Designing a nanobody against a muconolactone isomerase domain-containing protein

Target, from a Rhodospirillaceae bacterium: MIYMIEAKIDYNLIDQEALPAILEAEWKISDELHASGRMLGIWRKANAKGVVAIWNMPDHDAVSDQIRAMPLYPYFSEVAVTPLVAHPRFPQYCEPPQDAD

Starting nanobody: QVQLVESGGGLVQPGGSLRLSCAASGITDDFSFMGWYRQAPGKQRELVARSDNYGDTKYADSVKGRFTISRDNDKSTVYLQMNSLKPEDTAVYYCNIFALGIYSPDYIYSWGQGTQVTVSS

Backbone model:
Amino acid sequence: MIYMIEAKIDYNLIDQEALPAILEAEWKISDELHASGRMLGIWRKANAKGVVAIWNMPDHDAVSDQIRAMPLYPYFSEVAVTPLVAHPRFPQYCEPPQDAD
Amino acid sequence: QVQLVESGGGLVQPGGSLRLSCAASGITDDFSFMGWYRQAPGKQRELVARSDNYGDTKYADSVKGRFTISRDNDKSTVYLQMNSLKPEDTAVYYCNIFALGIYSPDYIYSWGQGTQVTVSS
Repeated sequence: MIYMIEAKIDYNLIDQEALPAILEAEWKISDELHASGRMLGIWRKANAKGVVAIWNMPDHDAVSDQIRAMPLYPYFSEVAVTPLVAHPRFPQYCEPPQDAD
Repeated sequence: QVQLVESGGGLVQPGGSLRLSCAASGITDDFSFMGWYRQAPGKQRELVARSDNYGDTKYADSVKGRFTISRDNDKSTVYLQMNSLKPEDTAVYYCNIFALGIYSPDYIYSWGQGTQVTVSS
């Protein structure tokens, strides 16, 4: 199932000395999610204070468990999870990216 | 490389004022925190004040109402106006930056060399 994950990050909650290590751990988990097909895409919000990600998870329990496992989870000021279905008129625009392009 | 240039420390009597400045060079990022930490002898380094480039600020409770952080985004410079100084404000004050680029995969995290603030009669 496809889920849109929207997270807002409150950097004021984070000790600035700990922030590099937290981000590096966050990015390592994101790489793992992508490599396993559990994350299809991630975008940084243009103000840098959050992300939008597209996850491919079996159910809402898997989504909830993964969100709570993220190193940045204690510092999310808002988290929204929206289950998605392919748009029925344009399913070809909802396909995963092809190799080499 | 990012370079941080601090100035404005010194010796002042209780009740006096100082203004610290920290200029960052070598940044092109769209989002950054710049601010001040302090460390007294035998104590852990603590946040004093910080500001992002959108005006979001945070102060330590011990300095609220006495210290004001401000920022000149055009000069990538942060200022700390310290009023009503007390002997317990005596510390080395360090400038710090954390920066994220919108189009860069890297972050910037850097410390200044520190400037001494001494409040004594």

The site spans the target's largely helical stretch from Tyr11 to Trp27, its strand residue Arg44 and its loop from Ala46 to Lys49. The nanobody meets it with all three complementarity-determining loops (CDRs) and part of its framework. Numbering is sequential along each chain and follows no antibody scheme.

Every structure and outcome here is a computer prediction, with nothing measured in a lab. Each step mutates the incumbent, the best nanobody so far.

1. Tyr54 in CDR2 rests against target Asn47, and Phe98 in CDR3 against target Gln16, Leu19 and Leu23. If Y54Q and F98M are made, does binding suffer? Result: Yes, predicted binding suffers, and the starting design stays. Gln54 hydrogen-bonds to the backbone of target Asn47, but Met98 reaches only target Leu19. Lost ring packing is a plausible cause, though the two mutations are not separated.

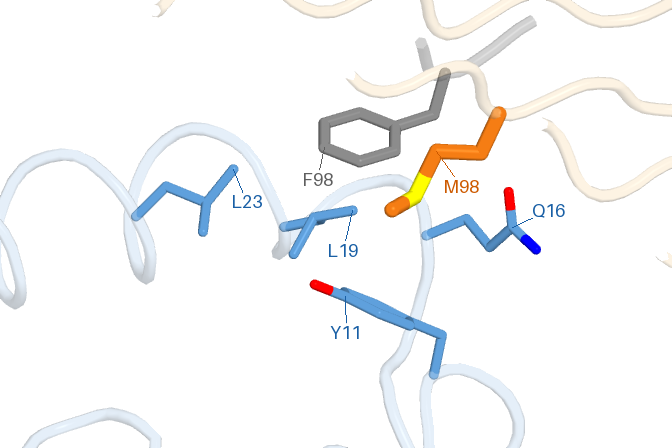
F98M beside target Tyr11, Gln16, Leu19 and Leu23, with the old side chain gray, the new one orange and target residues blue. Each close-up shows one of several predicted models, with close polar atoms joined by dashes; the text follows the consensus of the predictions, so the two can differ.

2. Asp56 in CDR2 only grazes target Asn12 and Lys49. Would a D56Q variant beat the incumbent? Result: Most likely, yes; it is predicted to bind better and is carried forward. Gln56 lies against target Asn12 and hydrogen-bonds to it, perhaps helped by its longer reach. Binder Phe33 also gains packing, while binder Arg50 loses hydrogen bonds.

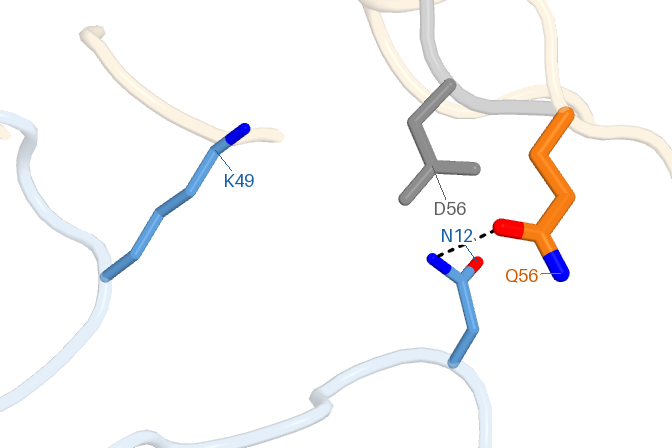
D56Q with target Asn12 and Lys49.

3. In CDR3, Ile102 touches target Arg44 and Ala48, and Tyr109 touches target Glu17 and Pro20. What do I102R and Y109F do to the strength of the complex? Result: They strengthen it in the model, and both are kept. Arg102 meets target Ala46 and hydrogen-bonds to its backbone, while Phe109 keeps the same partners. Binder Tyr37 gains hydrogen bonds to target Asp15 and the Glu17 backbone. The added polar contacts may explain the gain, but neither mutation can be credited alone.

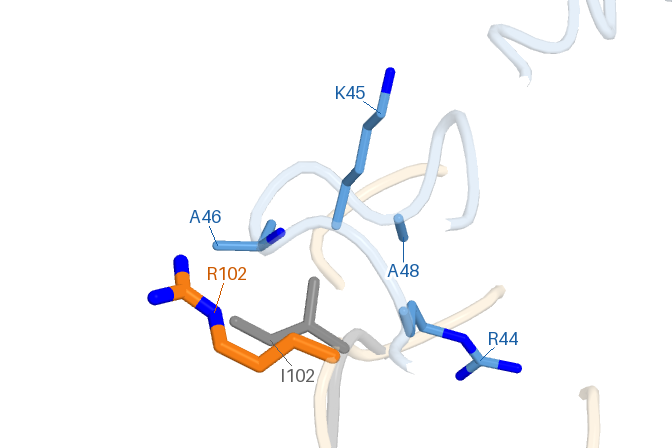
I102R with target Arg44, Lys45, Ala46 and Ala48.

4. Phe31 in CDR1 lies against target Tyr11 and Lys49, while Tyr103 in CDR3 has no lasting contact. If F31L and Y103R are made, does binding suffer? Result: Yes, it is expected to, so the incumbent stays. Leu31 retains only target Tyr11, and Arg103 finds no steady partner. Binder Arg102 also lets go of target Ala46, which may contribute to the loss.

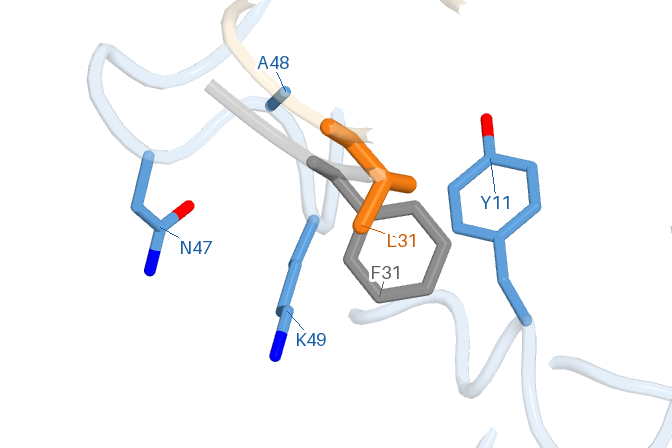
F31L with target Tyr11, Asn47, Ala48 and Lys49.

5. Phe33 in CDR1 contacts target Tyr11, Asn12, Gln16 and Leu19. In CDR3, Asn96 hydrogen-bonds to target Gln16, and Arg102 to the backbone of target Ala46. Would a variant with F33Y, N96T and R102Y beat the incumbent? Result: Probably not; it falls far short in the prediction and is dropped. No reliable binding arrangement emerges, so contacts cannot show which mutation is responsible.

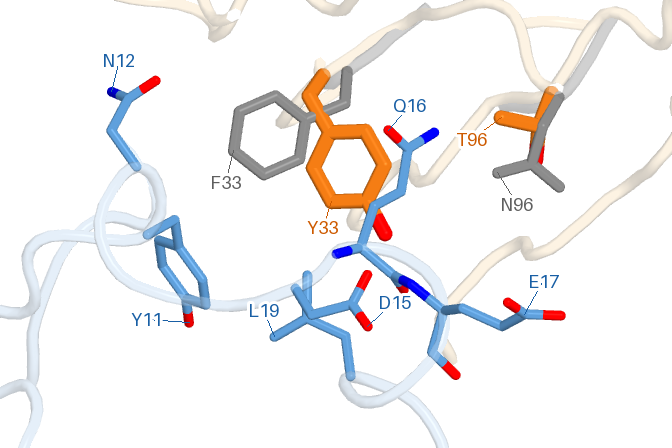
F33Y and N96T laid onto the earlier design's pose, with target Tyr11, Asn12, Asp15, Gln16, Glu17 and Leu19.

6. In CDR3, Phe98 touches target Leu19 and Leu23, and the Gly101 backbone hydrogen-bonds to target Arg44. Binder Tyr107 lies along target Pro20, Leu23, Glu24 and Trp27, with a hydrogen bond to Glu24. What do F98I, G101T and Y107G do to the complex? Result: They greatly weaken it in the model, and none is kept. The nanobody cannot be placed with confidence. Removing two aromatic rings plausibly strips away much of its packing against the helix.

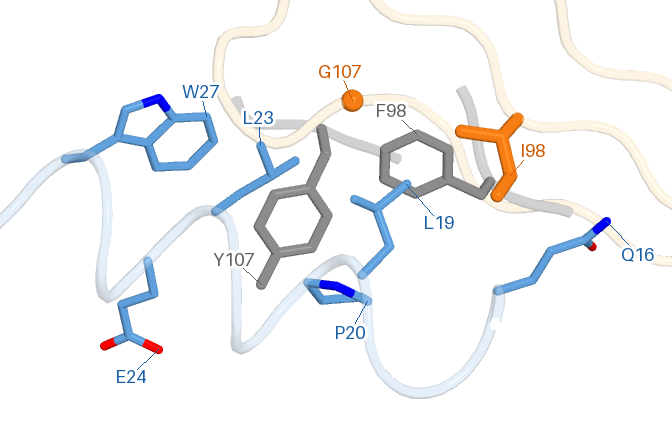
F98I and Y107G with target Gln16, Leu19, Pro20, Leu23, Glu24 and Trp27.

7. Binder Phe31 touches target Tyr11 and Lys49; Phe33 touches target Tyr11, Asn12, Gln16 and Leu19; and Gln56 hydrogen-bonds to target Asn12. If F31L, F33L and Q56D are made, does binding suffer? Result: No, predicted binding actually improves, and all three are carried forward, undoing step 2. Leu31 meets target Tyr11 and Ala48. Leu33 meets target Tyr11 and Gln16, hydrogen-bonding to the latter through its own backbone. Salt bridges form from binder Asp56 to target Lys49 and from binder Asp30 to target Arg44. The smaller leucines may let these charges pair. F31L also appears in the losing step 4, so its own effect is unclear.

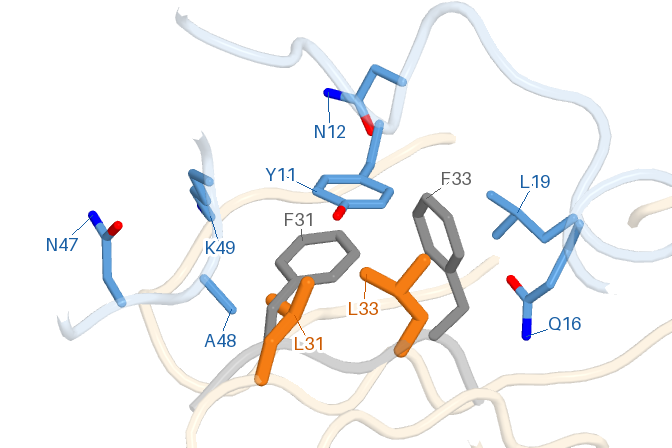
F33L and F31L with target Tyr11, Asn12, Gln16, Leu19, Asn47, Ala48 and Lys49.

8. Binder Phe98 now sits against target Gln16, Leu19 and Leu23. Would an F98L variant beat the incumbent? Result: Probably not; its computed binding is far worse, and Phe98 stays. Leu98 keeps target Gln16 and Leu19 but trades Leu23 for Pro20. Hydrophobic character alone seems insufficient without the ring's reach and flat face.

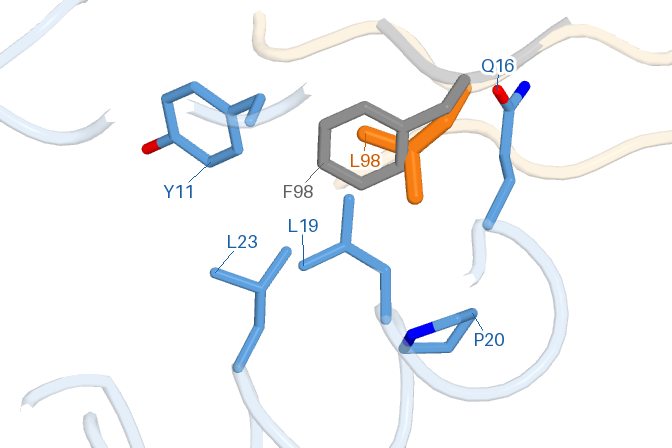
F98L with target Tyr11, Gln16, Leu19, Pro20 and Leu23.

9. Binder Leu31 contacts target Tyr11 and Ala48, Leu33 contacts target Tyr11 and Gln16, and the Gly101 backbone bonds to target Arg44. What do L31Q, L33D and G101W do to the complex? Result: They are predicted to weaken it sharply and are discarded. There is no trustworthy pose to inspect. Polar side chains may pack poorly against target Tyr11, or the bulky tryptophan may not fit.

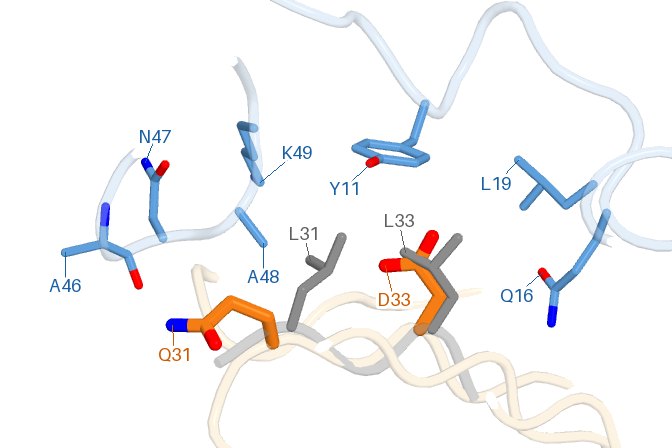
L31Q and L33D laid onto the earlier design's pose, with target Tyr11, Gln16, Leu19, Ala46, Asn47, Ala48 and Lys49.

10. Binder Leu31 and Leu33 both lean on target Tyr11, while Thr57 in CDR2 just brushes target Asn12. If L31F, L33D and T57L are made, does binding suffer? Result: Yes, modelled binding suffers badly, and the incumbent stands. Phe31 covers target Tyr11, Ala48 and Lys49, but Asp33 and Leu57 only skim target Asn12. The salt bridge from binder Asp30 to target Arg44 also goes. L33D, shared with step 9, is the likeliest cause because it replaces nonpolar packing with a charge, though it is not tested alone.

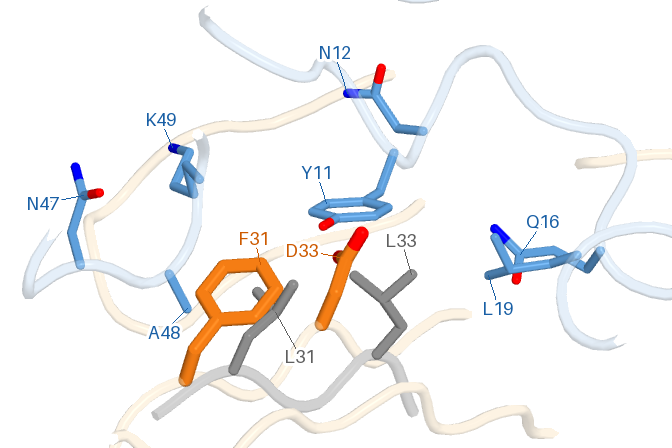
L31F and L33D with target Tyr11, Asn12, Gln16, Leu19, Asn47, Ala48 and Lys49.

11. Leu100 in CDR3 touches target Ala48. Would an L100F variant beat the incumbent? Result: Probably not; predicted binding falls short, so Leu100 stays. Phe100 reaches target Tyr11, Leu23, Trp27 and Arg44, yet binder Leu33 loses its packing against target Gln16, and binder Gly101 its bond to target Arg44. The larger ring may make its new contacts by displacing its neighbours.

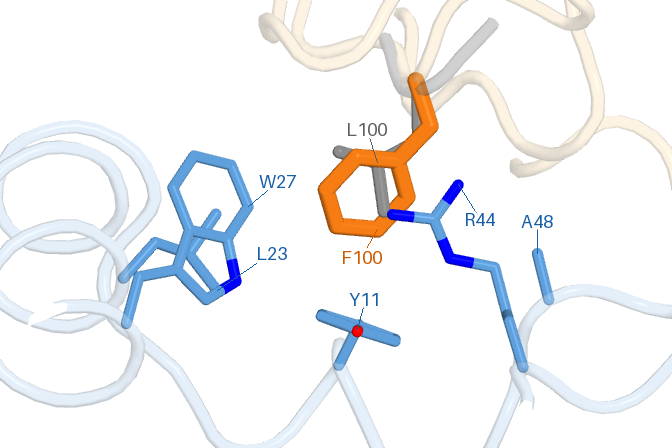
L100F with target Tyr11, Leu23, Trp27, Arg44 and Ala48.

12. Binder Phe98 rests on target Gln16, Leu19 and Leu23. What does F98Y do to the strength of the complex? Result: It weakens the modelled complex severely and is rejected. Tyr98 touches target Leu19, Pro20 and Leu23 but leaves Gln16, and binder Leu33, Tyr37 and Leu100 each lose packing. The added hydroxyl may be hard to accommodate, shifting the surrounding interface.

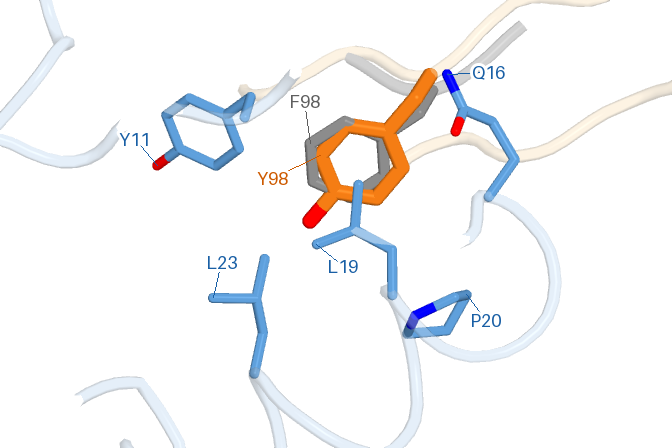
F98Y with target Tyr11, Gln16, Leu19, Pro20 and Leu23.

13. Gly101 in CDR3 hydrogen-bonds through its backbone to target Arg44. If G101S is made, does binding suffer? Result: No, it is predicted to improve, and this variant becomes the incumbent. Ser101 only grazes target Arg44, and binder Asp30 loses its salt bridge to that residue. The contacts do not explain the gain; serine might restrain a loop that glycine leaves flexible.

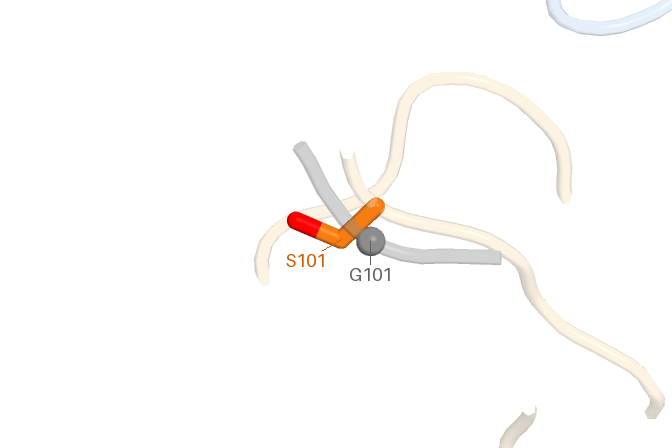
G101S, with no target residue close enough to be drawn.

14. Binder Phe98 still contacts target Gln16, Leu19 and Leu23. Would an F98V variant beat the incumbent? Result: Probably not; it is expected to bind far less well and is set aside. Val98 keeps target Gln16 and Leu19 but appears too short to reach Leu23. Binder Leu33 and Tyr37 lose packing as well.

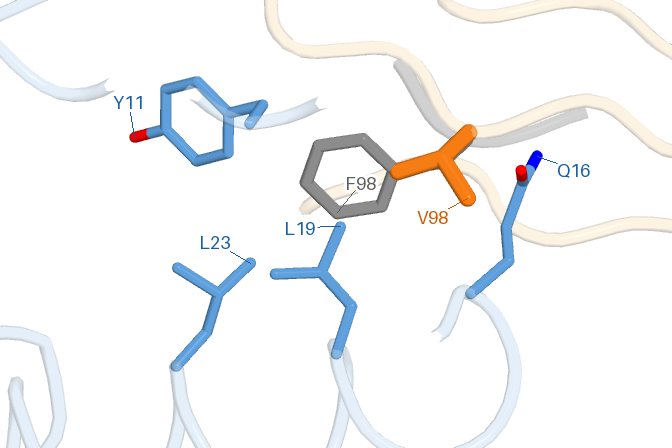
F98V with target Tyr11, Gln16, Leu19 and Leu23.

15. With binder Phe98 on that same patch of target Gln16, Leu19 and Leu23, what does F98H do to the complex? Result: It greatly weakens predicted binding and is not kept. No dependable pose is found. Histidine is flat but smaller and more polar, probably a poor match for the target's leucines.

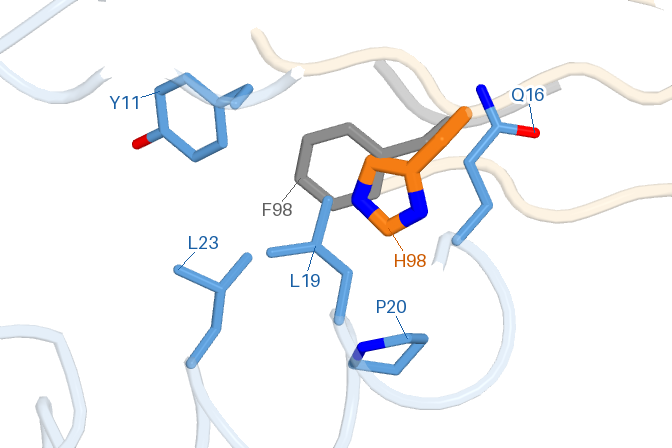
F98H with target Tyr11, Gln16, Leu19, Pro20 and Leu23.

16. Tyr54 in CDR2 lies against target Asn47 and Lys49. If Y54P is made, does binding suffer? Result: Yes, computed binding suffers, and Tyr54 stays. Pro54 scarcely reaches target Lys49, and binder Lys58 loses its packing against target Asn12. Proline offers less surface than tyrosine and may also distort CDR2.

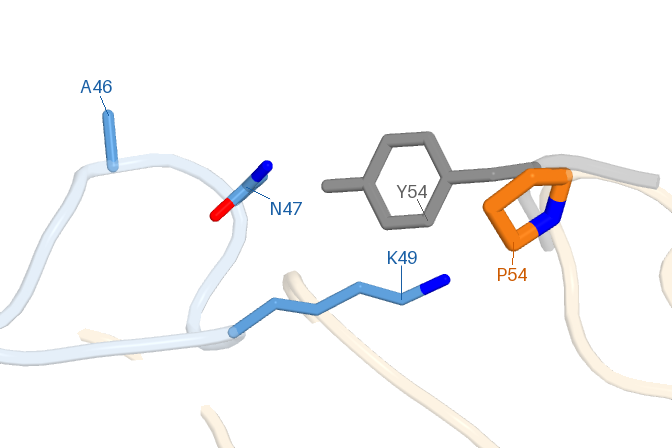
Y54P with target Ala46, Asn47 and Lys49.

The best design comes from step 13 and carries F31L, F33L, G101S, I102R and Y109F. It has a confidently modelled interface and is predicted to bind far better than the start.

Final nanobody: QVQLVESGGGLVQPGGSLRLSCAASGITDDLSLMGWYRQAPGKQRELVARSDNYGDTKYADSVKGRFTISRDNDKSTVYLQMNSLKPEDTAVYYCNIFALSRYSPDYIFSWGQGTQVTVSS

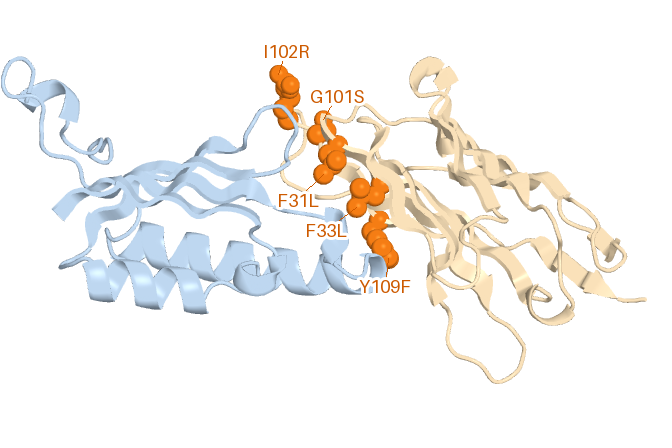
The whole final complex, with the target pale blue, the binder pale orange and side chains that differ from the start as orange spheres.

What does this target want from a binder? The predictions most clearly favor phenylalanine at binder position 98, against target Gln16, Leu19 and Leu23. Leucine, valine, tyrosine and histidine each do far worse there as single mutations. Binder Tyr107, Phe109 and Trp111 extend the aromatic packing along the helix, though their individual contributions are untested.

Around target Tyr11, the favored design has nonpolar leucines at binder positions 31 and 33. Polar contacts surround this packing: binder Tyr37, Arg50 and Asn96 hydrogen-bond to target Gln16, and binder Asp52 and Asp56 pair with target Lys49. Near the target's strand and loop, the predictions prefer binder Tyr54 to proline, Leu100 to phenylalanine and Ser101 to glycine. Binder Arg102 arrives in a winning pair but has no steady contact in the final interface.

The predictions argue against replacing Phe98, enlarging Leu100 to an aromatic ring or putting proline at 54. Less directly, they also disfavor aspartate at 33 and removing the ring at 107.